Student: The target is a thioesterase from Xanthomonadales, possibly a single domain of it: MTTEEGATKRPRKTREKEATAAPAEVVPRSQEGTTPLFVAELDARWRDLDAFNHVNNATYLTYLEEARLQWLSHVPGPWFDEHAMPVLAASQLNYRLPIAWPARLSVMLSCERLGNSSITLAHRIVDADEPERLYCDGHVVLVWMDPHSGKPVPLPQAIRDSAHTVSPAA

The starting minibinder is: MKTITVTLPDGRTADITVDDDYNVKMFEMKDGVALFLFRKREDGFFDYLLVEVYIDEDDDIVIIRFKLN

Co-folded model of the target and the binder:
């Protein structure tokens, strides 16, 4: 039996709703040779902060995970089954600037490499209102694996097809 | 609330009730189905719910809900 709250990283009372417009974003034209796979627009949350009004460094991984889940939710067609499930195999982050609250963030993913069983996603976290303000860059590696054998399997075709597609707005 | 009816490999069905504002994607599994449910929140994050519906070793229908975030 599962509970709806068993997966939360921080138990939280939400004390305040922050309503932000989430306008359609135009991909920044300075990204030569790279087509963004996906862009997620997120508000930094008050509960993400350390004592210095900075987003905790570990929470950057949460923002990146959220962007990947939003991307996957937009993939047309099946991207997992009982023989093929995505696993995060590696994360590499460069912490460029601290994120202070409040902040609107654009989390940008692009396909850096497409392997037989893996996709390497380059990522950038920028300020949505000041896009030249780079908070974080780096990459993650997702591998599709058979959960029973523990061995890598070929990428689902839906993932290969989506790696070549311009990102839909979230 | 809305109801999603899933059909299991043996022809039996199960009804899954979720809030109206969830988007649903259905995935075939060996002995059942997985429902990937998502909805956008005001802060730009999504709520995610995974519902697995399958036939267990005792030929019983099992429904498991996972909150992913």
């Amino acid at each position: 039996m599962t509970t709806e709250e068993g997966a939360t990283k921080r138990p939280r009372k939400t004390r305040e709703k922050e309503a932000t417009a989430a306008p359609a974003e135009v991909v920044p034209r300075s990204q030569e040779g790279t087509t963004p796979l996906f862009v997620a627009e997120l508000d930094a949350r008050w509960r993400d902060l350390d004592a210095f009004n900075h987003v905790n460094n570990a929470t950057y991984l949460t923002y990146l995970e959220e962007a990947r889940l939003q991307w996957l939710s937009h993939v047309p067609g099946p991207w997992f089954d009982e023989h093929a499930m995505p696993v995060l195999a590696a994360s590499q982050l460069n912490y460029r600037l601290p994120i202070a609250w409040p902040a609107r963030l654009s989390v940008m993913l692009s396909c850096e490499r497409l392997g037989n069983s893996s996709i390497t996603l380059a990522h950038r976290i920028v300020d949505a209102d000041e896009p030249e303000r780079l908070y974080c860059d780096g990459h993650v590696v997702l591998v599709w694996m058979d959960p029973h054998s523990g061995k890598p399997v070929p990428l689902p075709q839906a993932i290969r097809d989506s790696a070549h597609t311009v990102s839909p707005a979230a | 609330m809305k109801t999603i009816t899933v059909t299991l490999p043996d022809g039996r069905t199960a009804d899954i009730t979720v809030d109206d504002d969830y988007n649903v994607k259905m995935f075939e599994m060996k002995d059942g189905v997985a429902l990937f449910l998502f909805r956008k929140r005001e802060d730009g994050f999504f709520d995610y719910l995974l519902v697995e519906v399958y036939i267990d070793e005792d030929d019983d229908i099992v429904i498991i809900r996972f909150k992913l975030n």

Where do they meet?

Tutor: The binder lays a β-sheet against the target's helix bearing Glu66, Leu69, Gln70 and Ser73. One side reaches the target's loop containing Trp79, Phe80, Asp81 and Glu82, and the other approaches its Asp43 and Arg45. Every structure and outcome here is a model's prediction, plausible but untested.

Student: The first trial is F38S/D43N. The binder's Phe38 rests on the target's Ser73, and its Asp43 pairs backbones with the target's own Asp43. Is binding tighter or looser?

Tutor: Looser, by prediction, so the start remains the working design. The variant finds no reliable placement. Losing the ring may matter, since asparagine could still pair through its backbone, but the mutations aren't separated.

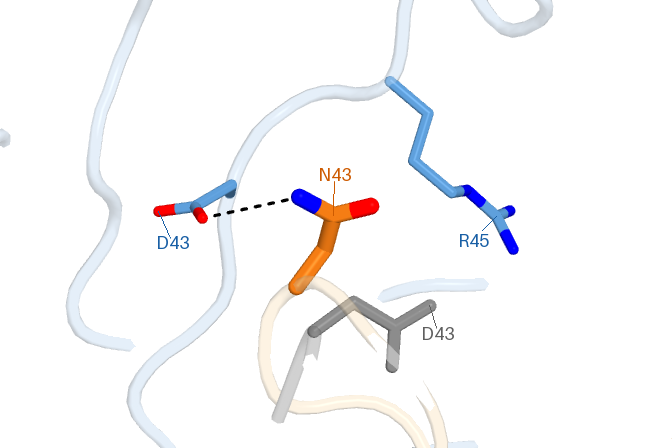
D43N near the target's Asp43 and Arg45, with the old side chain gray, the new one orange and target residues blue. Only one of the repeated predictions is pictured each time, with dashes for its possible hydrogen bonds; the text follows the consensus of the predictions, so the two can differ.

Student: In E28P/F46H, Glu28 grazes the target's Asp81 and Glu82, while Phe46 lies against its Gln70 and His74 and makes a backbone hydrogen bond to Glu66. How is binding affected?

Tutor: Positively, in the model, and this becomes the working design. His46 keeps that bond and adds hydrogen bonds to the target's Glu66 and Gln70. Pro28 makes no lasting contact, but the binder shifts, bringing its Leu50 onto the target's Phe80. A polar ring beside polar partners could help, as could removing an acid near acids.

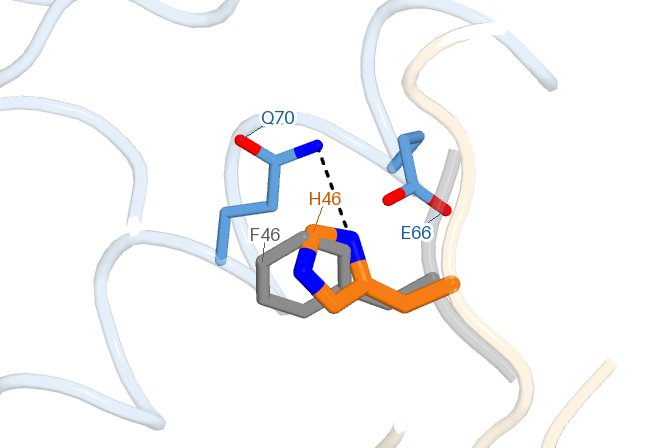
F46H with the target's Glu66 and Gln70, the old binder overlaid on the new pose.

Student: What happens with F27R/H46F? Phe27 covers the target's loop from Gly77 to Phe80, and His46 bonds to its Glu66 and Gln70.

Tutor: Predicted binding drops sharply, with no dependable pose. The start accommodated Phe46, so suspicion falls mainly on Arg27, a flexible charge replacing a ring against a largely nonpolar surface.

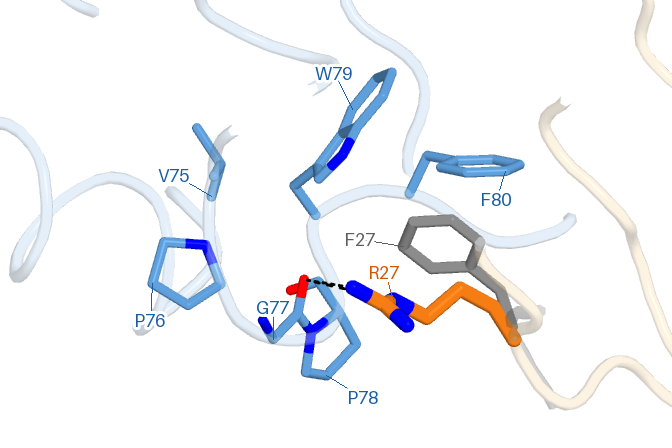
F27R beside the target's Val75 through Phe80.

Student: Lys30 brushes the target's Glu82, and Leu50 touches its Phe80. Does K30R/L50Y hold more tightly?

Tutor: Seemingly not; its modelled grip stays similar, and neither mutation is kept. Arg30 gains a salt bridge and backbone hydrogen bond to Glu82, and Tyr50 still meets Phe80. However, the binder's Lys25 loses its bond to the target's Ser73 backbone, perhaps offsetting the gain.

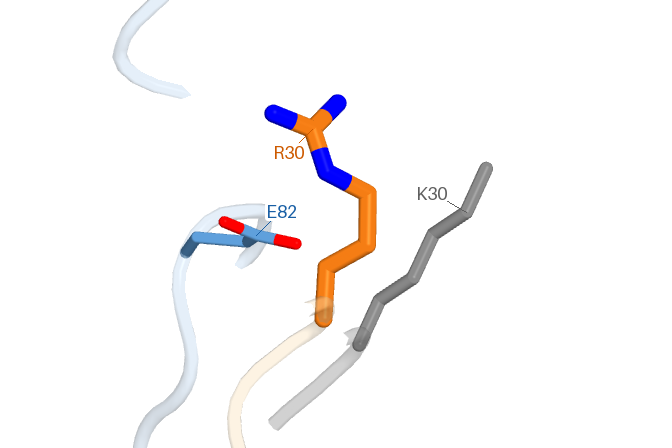
K30R beside the target's Glu82.

Student: Briefly, F27E/F36A and binding? Phe27 sits on the target's Gly77 to Phe80, and Phe36 on its Ser73 and Trp79.

Tutor: It impairs predicted binding severely, leaving no trustworthy pose. Both rings around the target's Trp79 are gone, and neither a charged glutamate nor a tiny alanine is likely to replace that hydrophobic cover.

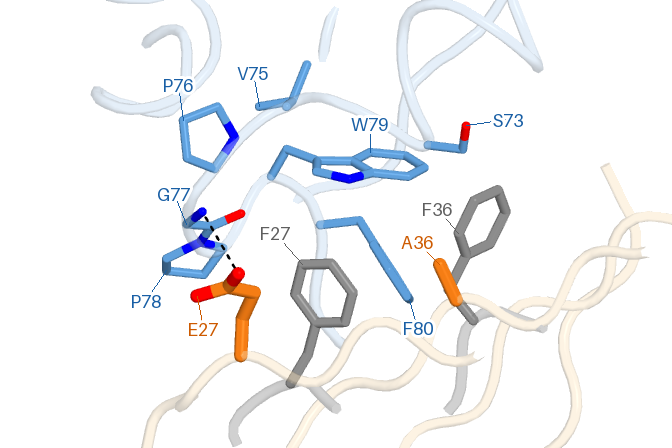
F27E/F36A with the target's Ser73 and Val75 through Phe80.

Student: Neither Asp15 nor Ile64 has a steady hold on the target. Is D15S/I64V tighter or looser?

Tutor: Neither; it is predicted to bind about as well, and the working design stands. The pose moves, but both positions stay out of the interface.

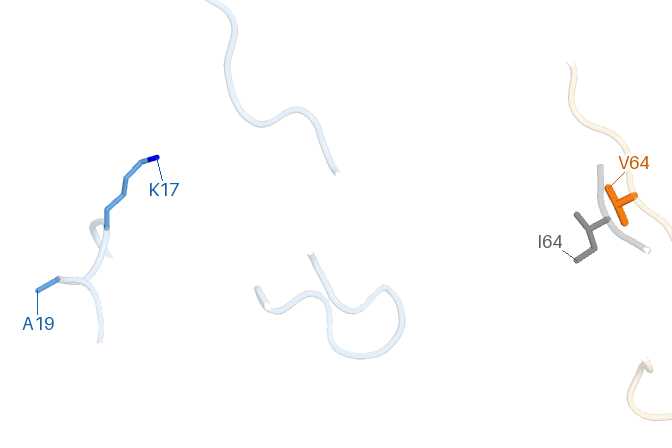
I64V with the target's Lys17 and Ala19.

Student: Thr13 has no regular target contact, and Glu42 only skims the target's Asp43. How does T13Y/E42N affect binding?

Tutor: It doesn't, really, in the model, so we leave it. Tyr13 finds no partner and Asn42 remains marginal, probably too peripheral to count.

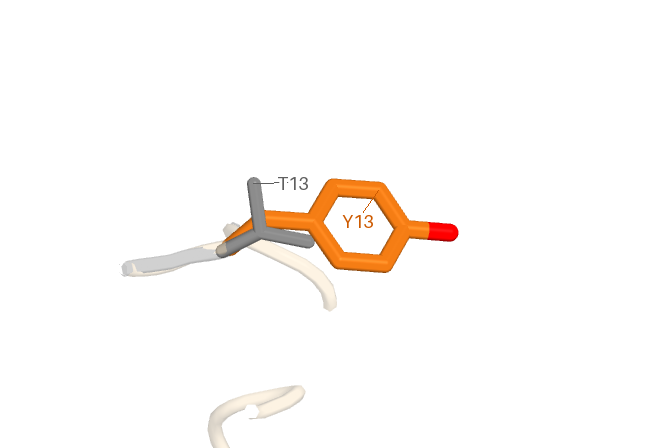
T13Y, with the old binder overlaid on the new pose and no target residue near enough to draw.

Student: Tyr48 touches the target's Glu66 and Leu69 and hydrogen-bonds to Glu66 and the Gln70 backbone. Ile64 is uninvolved. What happens with Y48R/I64R?

Tutor: Predicted binding stays put, and neither is kept. Arg48 forms a salt bridge with Glu66 and still touches Leu69, apparently standing in for tyrosine. Arg64 engages nothing, and some contacts with the target's Ser73, Phe80 and Glu82 slip away.

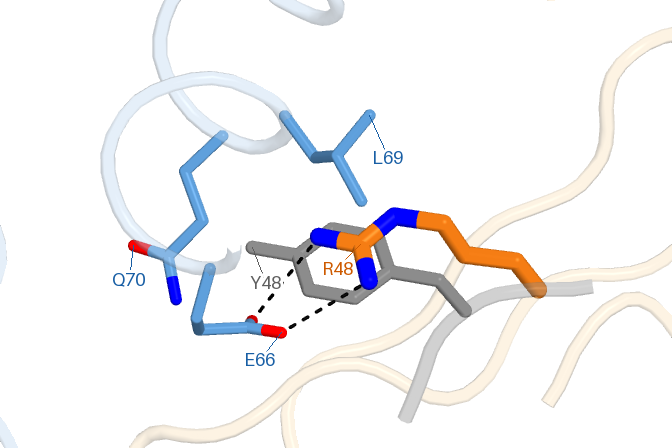
Y48R with the target's Glu66, Leu69 and Gln70.

Student: Phe45 nestles among the target's Leu42, Arg45, Tyr63 and Glu66, while Arg65 lacks a steady partner. Does F45Y/R65K hold more tightly?

Tutor: Seemingly not; the computed grip is similar, so nothing carries forward. Tyr45 preserves the packing and adds a hydrogen bond to the target's Asp43 backbone, while Lys65 stays uninvolved. The binder's Asp43 now crowds that same acid, possibly cancelling the benefit.

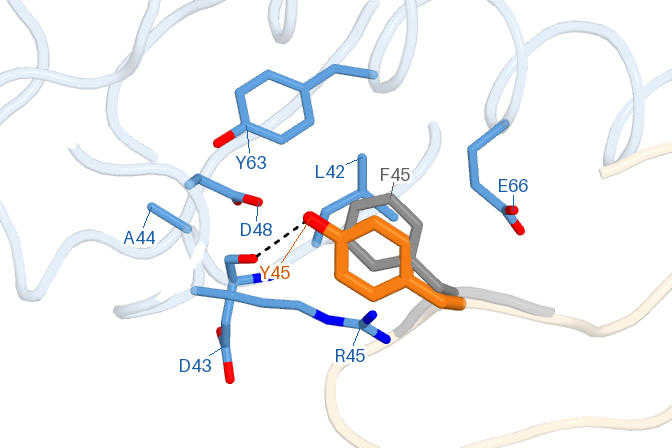
F45Y among target residues including Leu42, Asp43, Arg45, Tyr63 and Glu66.

Student: E52N/L68V and binding? Glu52 just reaches the target's Met85, and Leu68 just reaches its Glu65.

Tutor: It improves predicted binding greatly and becomes the working design. Asn52 settles against the target's Phe80, Asp81 and Glu82, and Val68 against its Leu69. As the pose shifts, the binder's Phe36 reaches Phe80, and its Asp43 trades backbone pairing for a salt bridge with the target's Arg45. Hydrogen bonds to the target's Gln70 are lost. Removing a negative charge plausibly lets the sheet approach the acidic loop, though Val68 may share the credit.

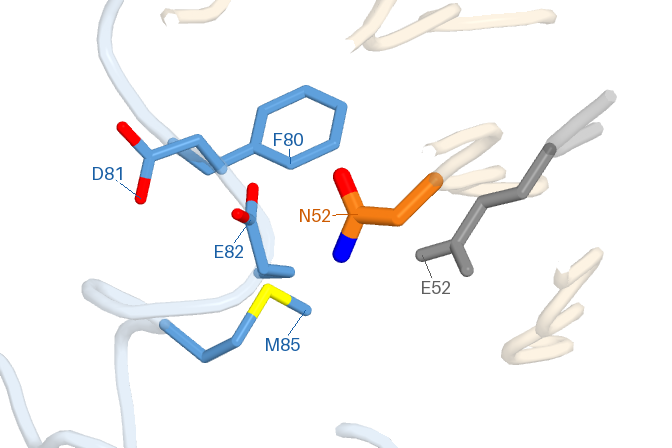
E52N with the target's Phe80, Asp81, Glu82 and Met85.

Student: Phe27 still spans the target's Gly77 to Phe80, and Leu50 now contacts its Trp79, Phe80 and Met85. Is F27I/L50D tighter or looser?

Tutor: Much looser, the model says. Ile27 keeps most of the loop but misses Gly77, Asp50 loses contact, and the salt bridge to the target's Arg45 disappears. Leucine and tyrosine both served at position 50, so a charge probably suits this hydrophobic patch poorly, though Ile27 may also cost something.

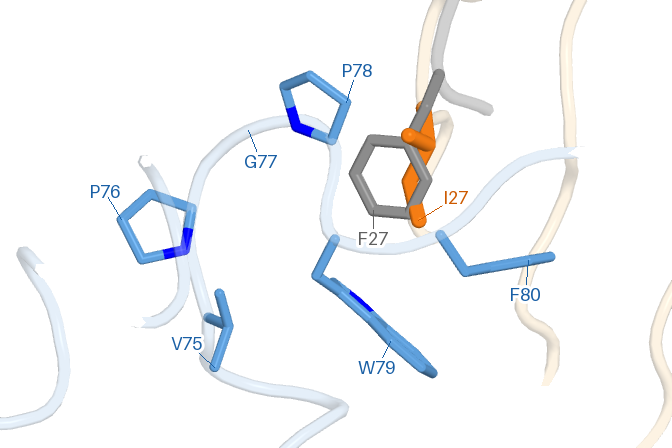
F27I beside the target's Val75 through Phe80.

Student: Ala34 sits against the target's Phe80, which Val51 only grazes. How does A34I/V51I affect binding?

Tutor: Very negatively, by prediction. Ile34 still touches Phe80 and Ile51 loses contact. The binder shifts, separating its Phe36 from the target's Phe80 and its Phe27 from Gly77. Extra bulk may wedge the surfaces apart.

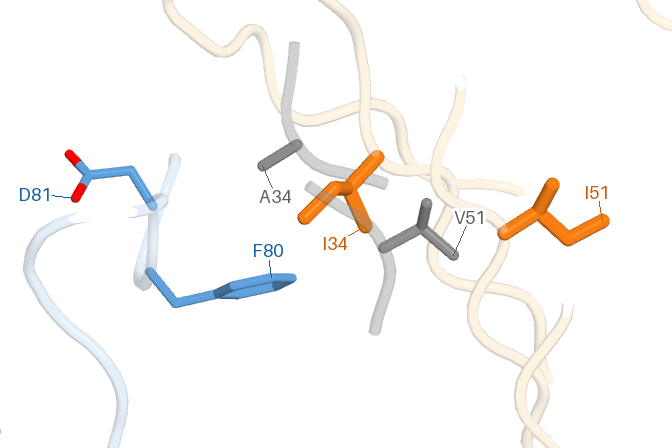
A34I/V51I with the target's Phe80 and Asp81.

Student: What happens with A34V/F66Y? Ala34 meets the target's Phe80, and Phe66 touches its Gly6 and Met85.

Tutor: Predicted binding goes down. Val34 stays on Phe80, Tyr66 loses its partners, and the binder's Phe27 and Phe36 give up the same contacts as with Ile34. That recurrence suggests branched side chains crowd position 34, although neither trial changes it alone.

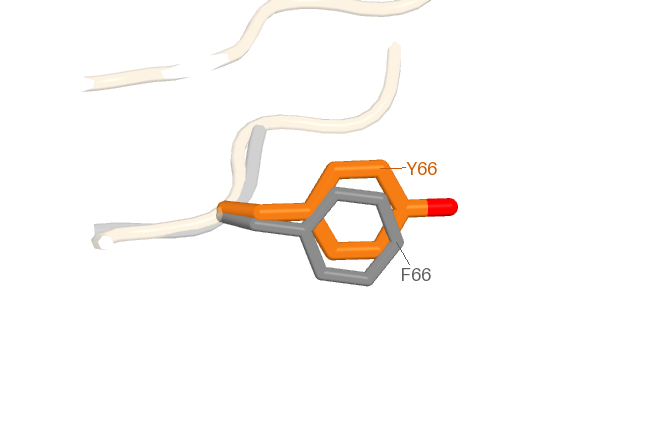
F66Y, with the old binder overlaid on the new pose and no target residue near enough to draw.

Student: Lys25 hydrogen-bonds to the target's backbone at Ser73 and Val75, and Asn52 lies on its Phe80, Asp81 and Glu82. Does K25E/N52Y hold more tightly?

Tutor: Seemingly not; its modelled grip loosens. Glu25 hardly reaches those residues and cannot donate hydrogen bonds to their carbonyls. Tyr52 loses Phe80, as do the binder's Phe27 and Phe36, and Phe27 also leaves Trp79. Either the missing lysine or the bulky tyrosine could be responsible.

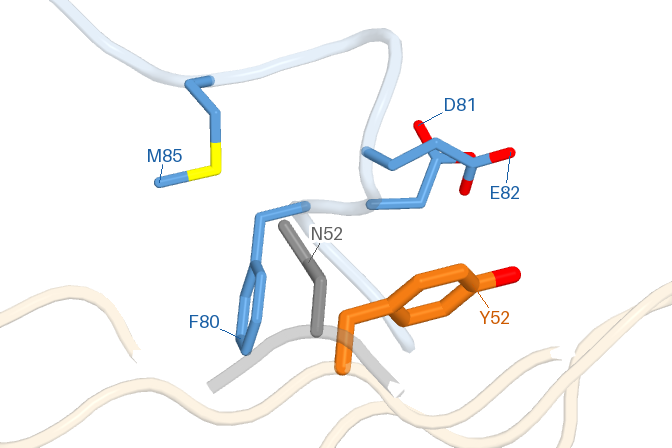
N52Y with the target's Phe80, Asp81, Glu82 and Met85.

Student: M29A/A34S and binding? Met29 leans on the target's Asp81, and Ala34 on its Phe80.

Tutor: It improves predicted binding, giving a new working design. Ala29 still touches Asp81, while Ser34 keeps its packing and hydrogen-bonds to the Phe80 backbone. Serine seems small enough to fit while offering a useful hydroxyl, though trimming the methionine may help too.

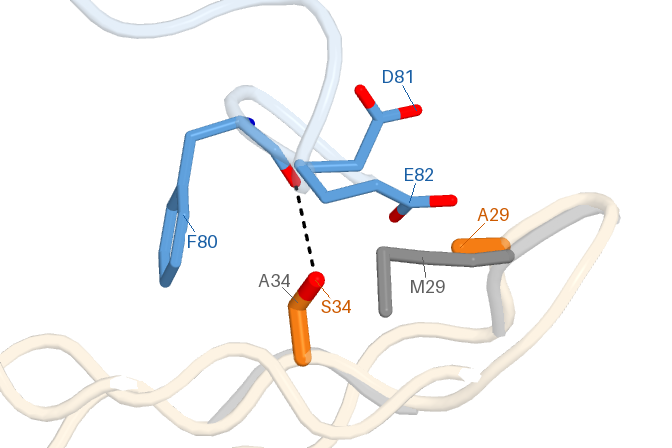
M29A/A34S with the target's Phe80, Asp81 and Glu82.

Student: Ala29 contacts the target's Asp81, and Asn52 its Phe80, Asp81 and Glu82. Is A29S/N52L tighter or looser?

Tutor: Neither; predicted binding is about equal, and the working design stays. Ser29 adds a hydrogen bond to the target's Glu82, and Leu52 keeps asparagine's partners while reaching Met85. The contacts don't explain why nothing is gained, but position 52 apparently needs no amide, just a neutral side chain of moderate size.

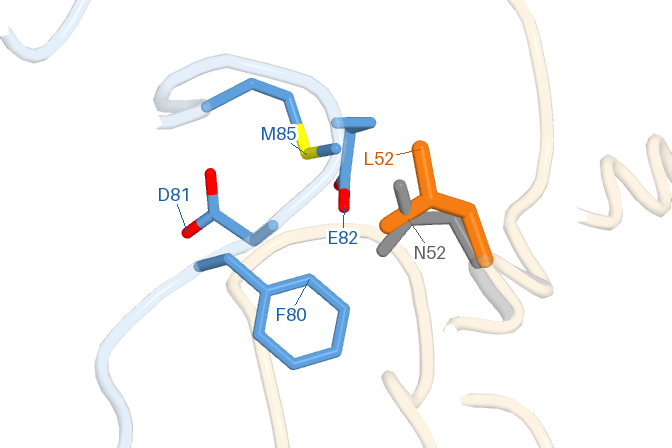
N52L with the target's Phe80, Asp81, Glu82 and Met85, the old binder overlaid on the new pose.

Student: Leu35 scarcely touches the target's Phe80, while Phe36 lies against its Ser73, Trp79 and Phe80. How does L35R/F36S affect binding?

Tutor: Very negatively, in the model, with no convincing placement. Serine probably leaves a gap where the ring was, echoing the trial with Ala36. Arg35 might also disturb the binder's own fold.

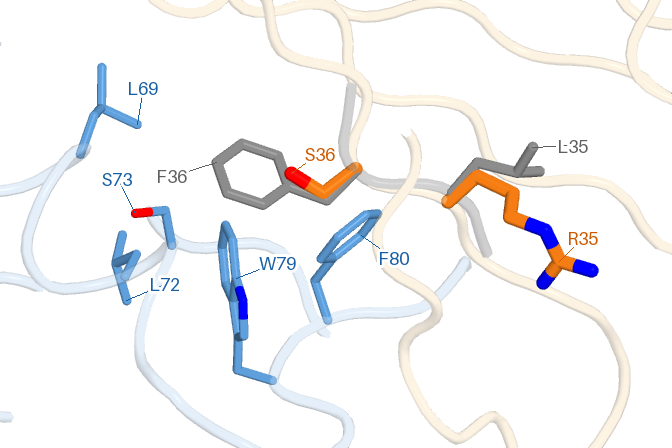
L35R/F36S with the target's Leu69, Leu72, Ser73, Trp79 and Phe80, the variant overlaid on the earlier pose.

Student: What happens with L35K/Y48I? Leu35 skims the target's Phe80, and Tyr48 bonds to its Glu66 while touching Glu66 and Leu69.

Tutor: Predicted binding falls steeply, and no pose is dependable. Unlike tyrosine or arginine, isoleucine offers Glu66 no polar partner. Yet both trials putting a positive charge at position 35 fare badly, so the cause remains open.

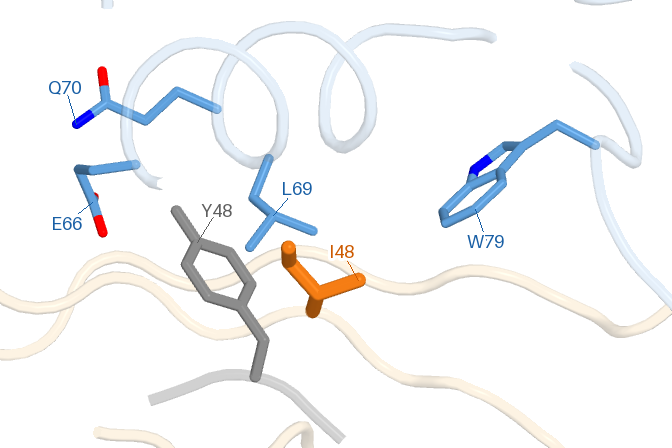
Y48I with the target's Glu66, Leu69, Gln70 and Trp79, the variant overlaid on the earlier pose.

Student: Which design is best overall?

Tutor: The one carrying E28P/M29A/A34S/F46H/E52N/L68V, predicted to bind far better than the start, with a confidently modelled interface: MKTITVTLPDGRTADITVDDDYNVKMFPAKDGVSLFLFRKREDGFHDYLLVNVYIDEDDDIVIIRFKVN

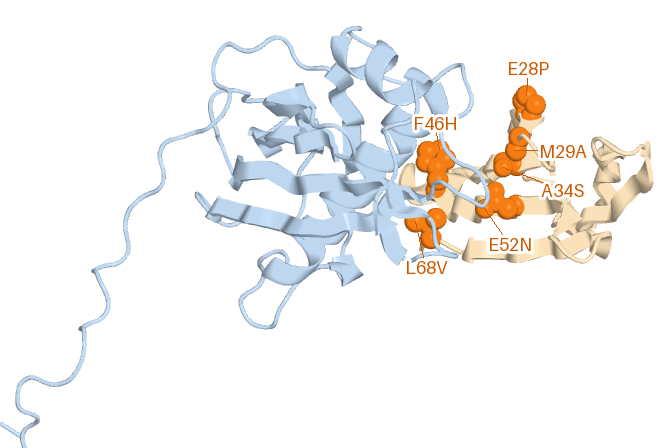
The final complex, with the target pale blue, the binder pale orange and side chains differing from the start as orange spheres.

Student: So what does this target want from a binder?

Tutor: The predictions favor hydrophobic cover for its Trp79 and Phe80, supplied by the binder's Phe27, Phe36 and Leu50, with Phe38 on the target's Ser73. Beside that loop, they favor small residues at binder positions 29 and 34, notably Ser34, and a medium, neutral one at 52.

Along the target's helix, they favor Lys25 for its backbone carbonyls, an aromatic ring at 45, hydrogen-bonding partners for its Glu66 at 46 and 48, and Val68 against its Leu69. The binder's Asp43 complements the target's Arg45 and Arg47.

With the caution that mutations came in pairs, they disfavor charges at binder positions 27, 35 and 50, acids at 25 and 52, branched bulk at 34, and shrinking the rings at 36 and 38. An extra hydrogen bond or salt bridge is no guarantee of better predicted binding.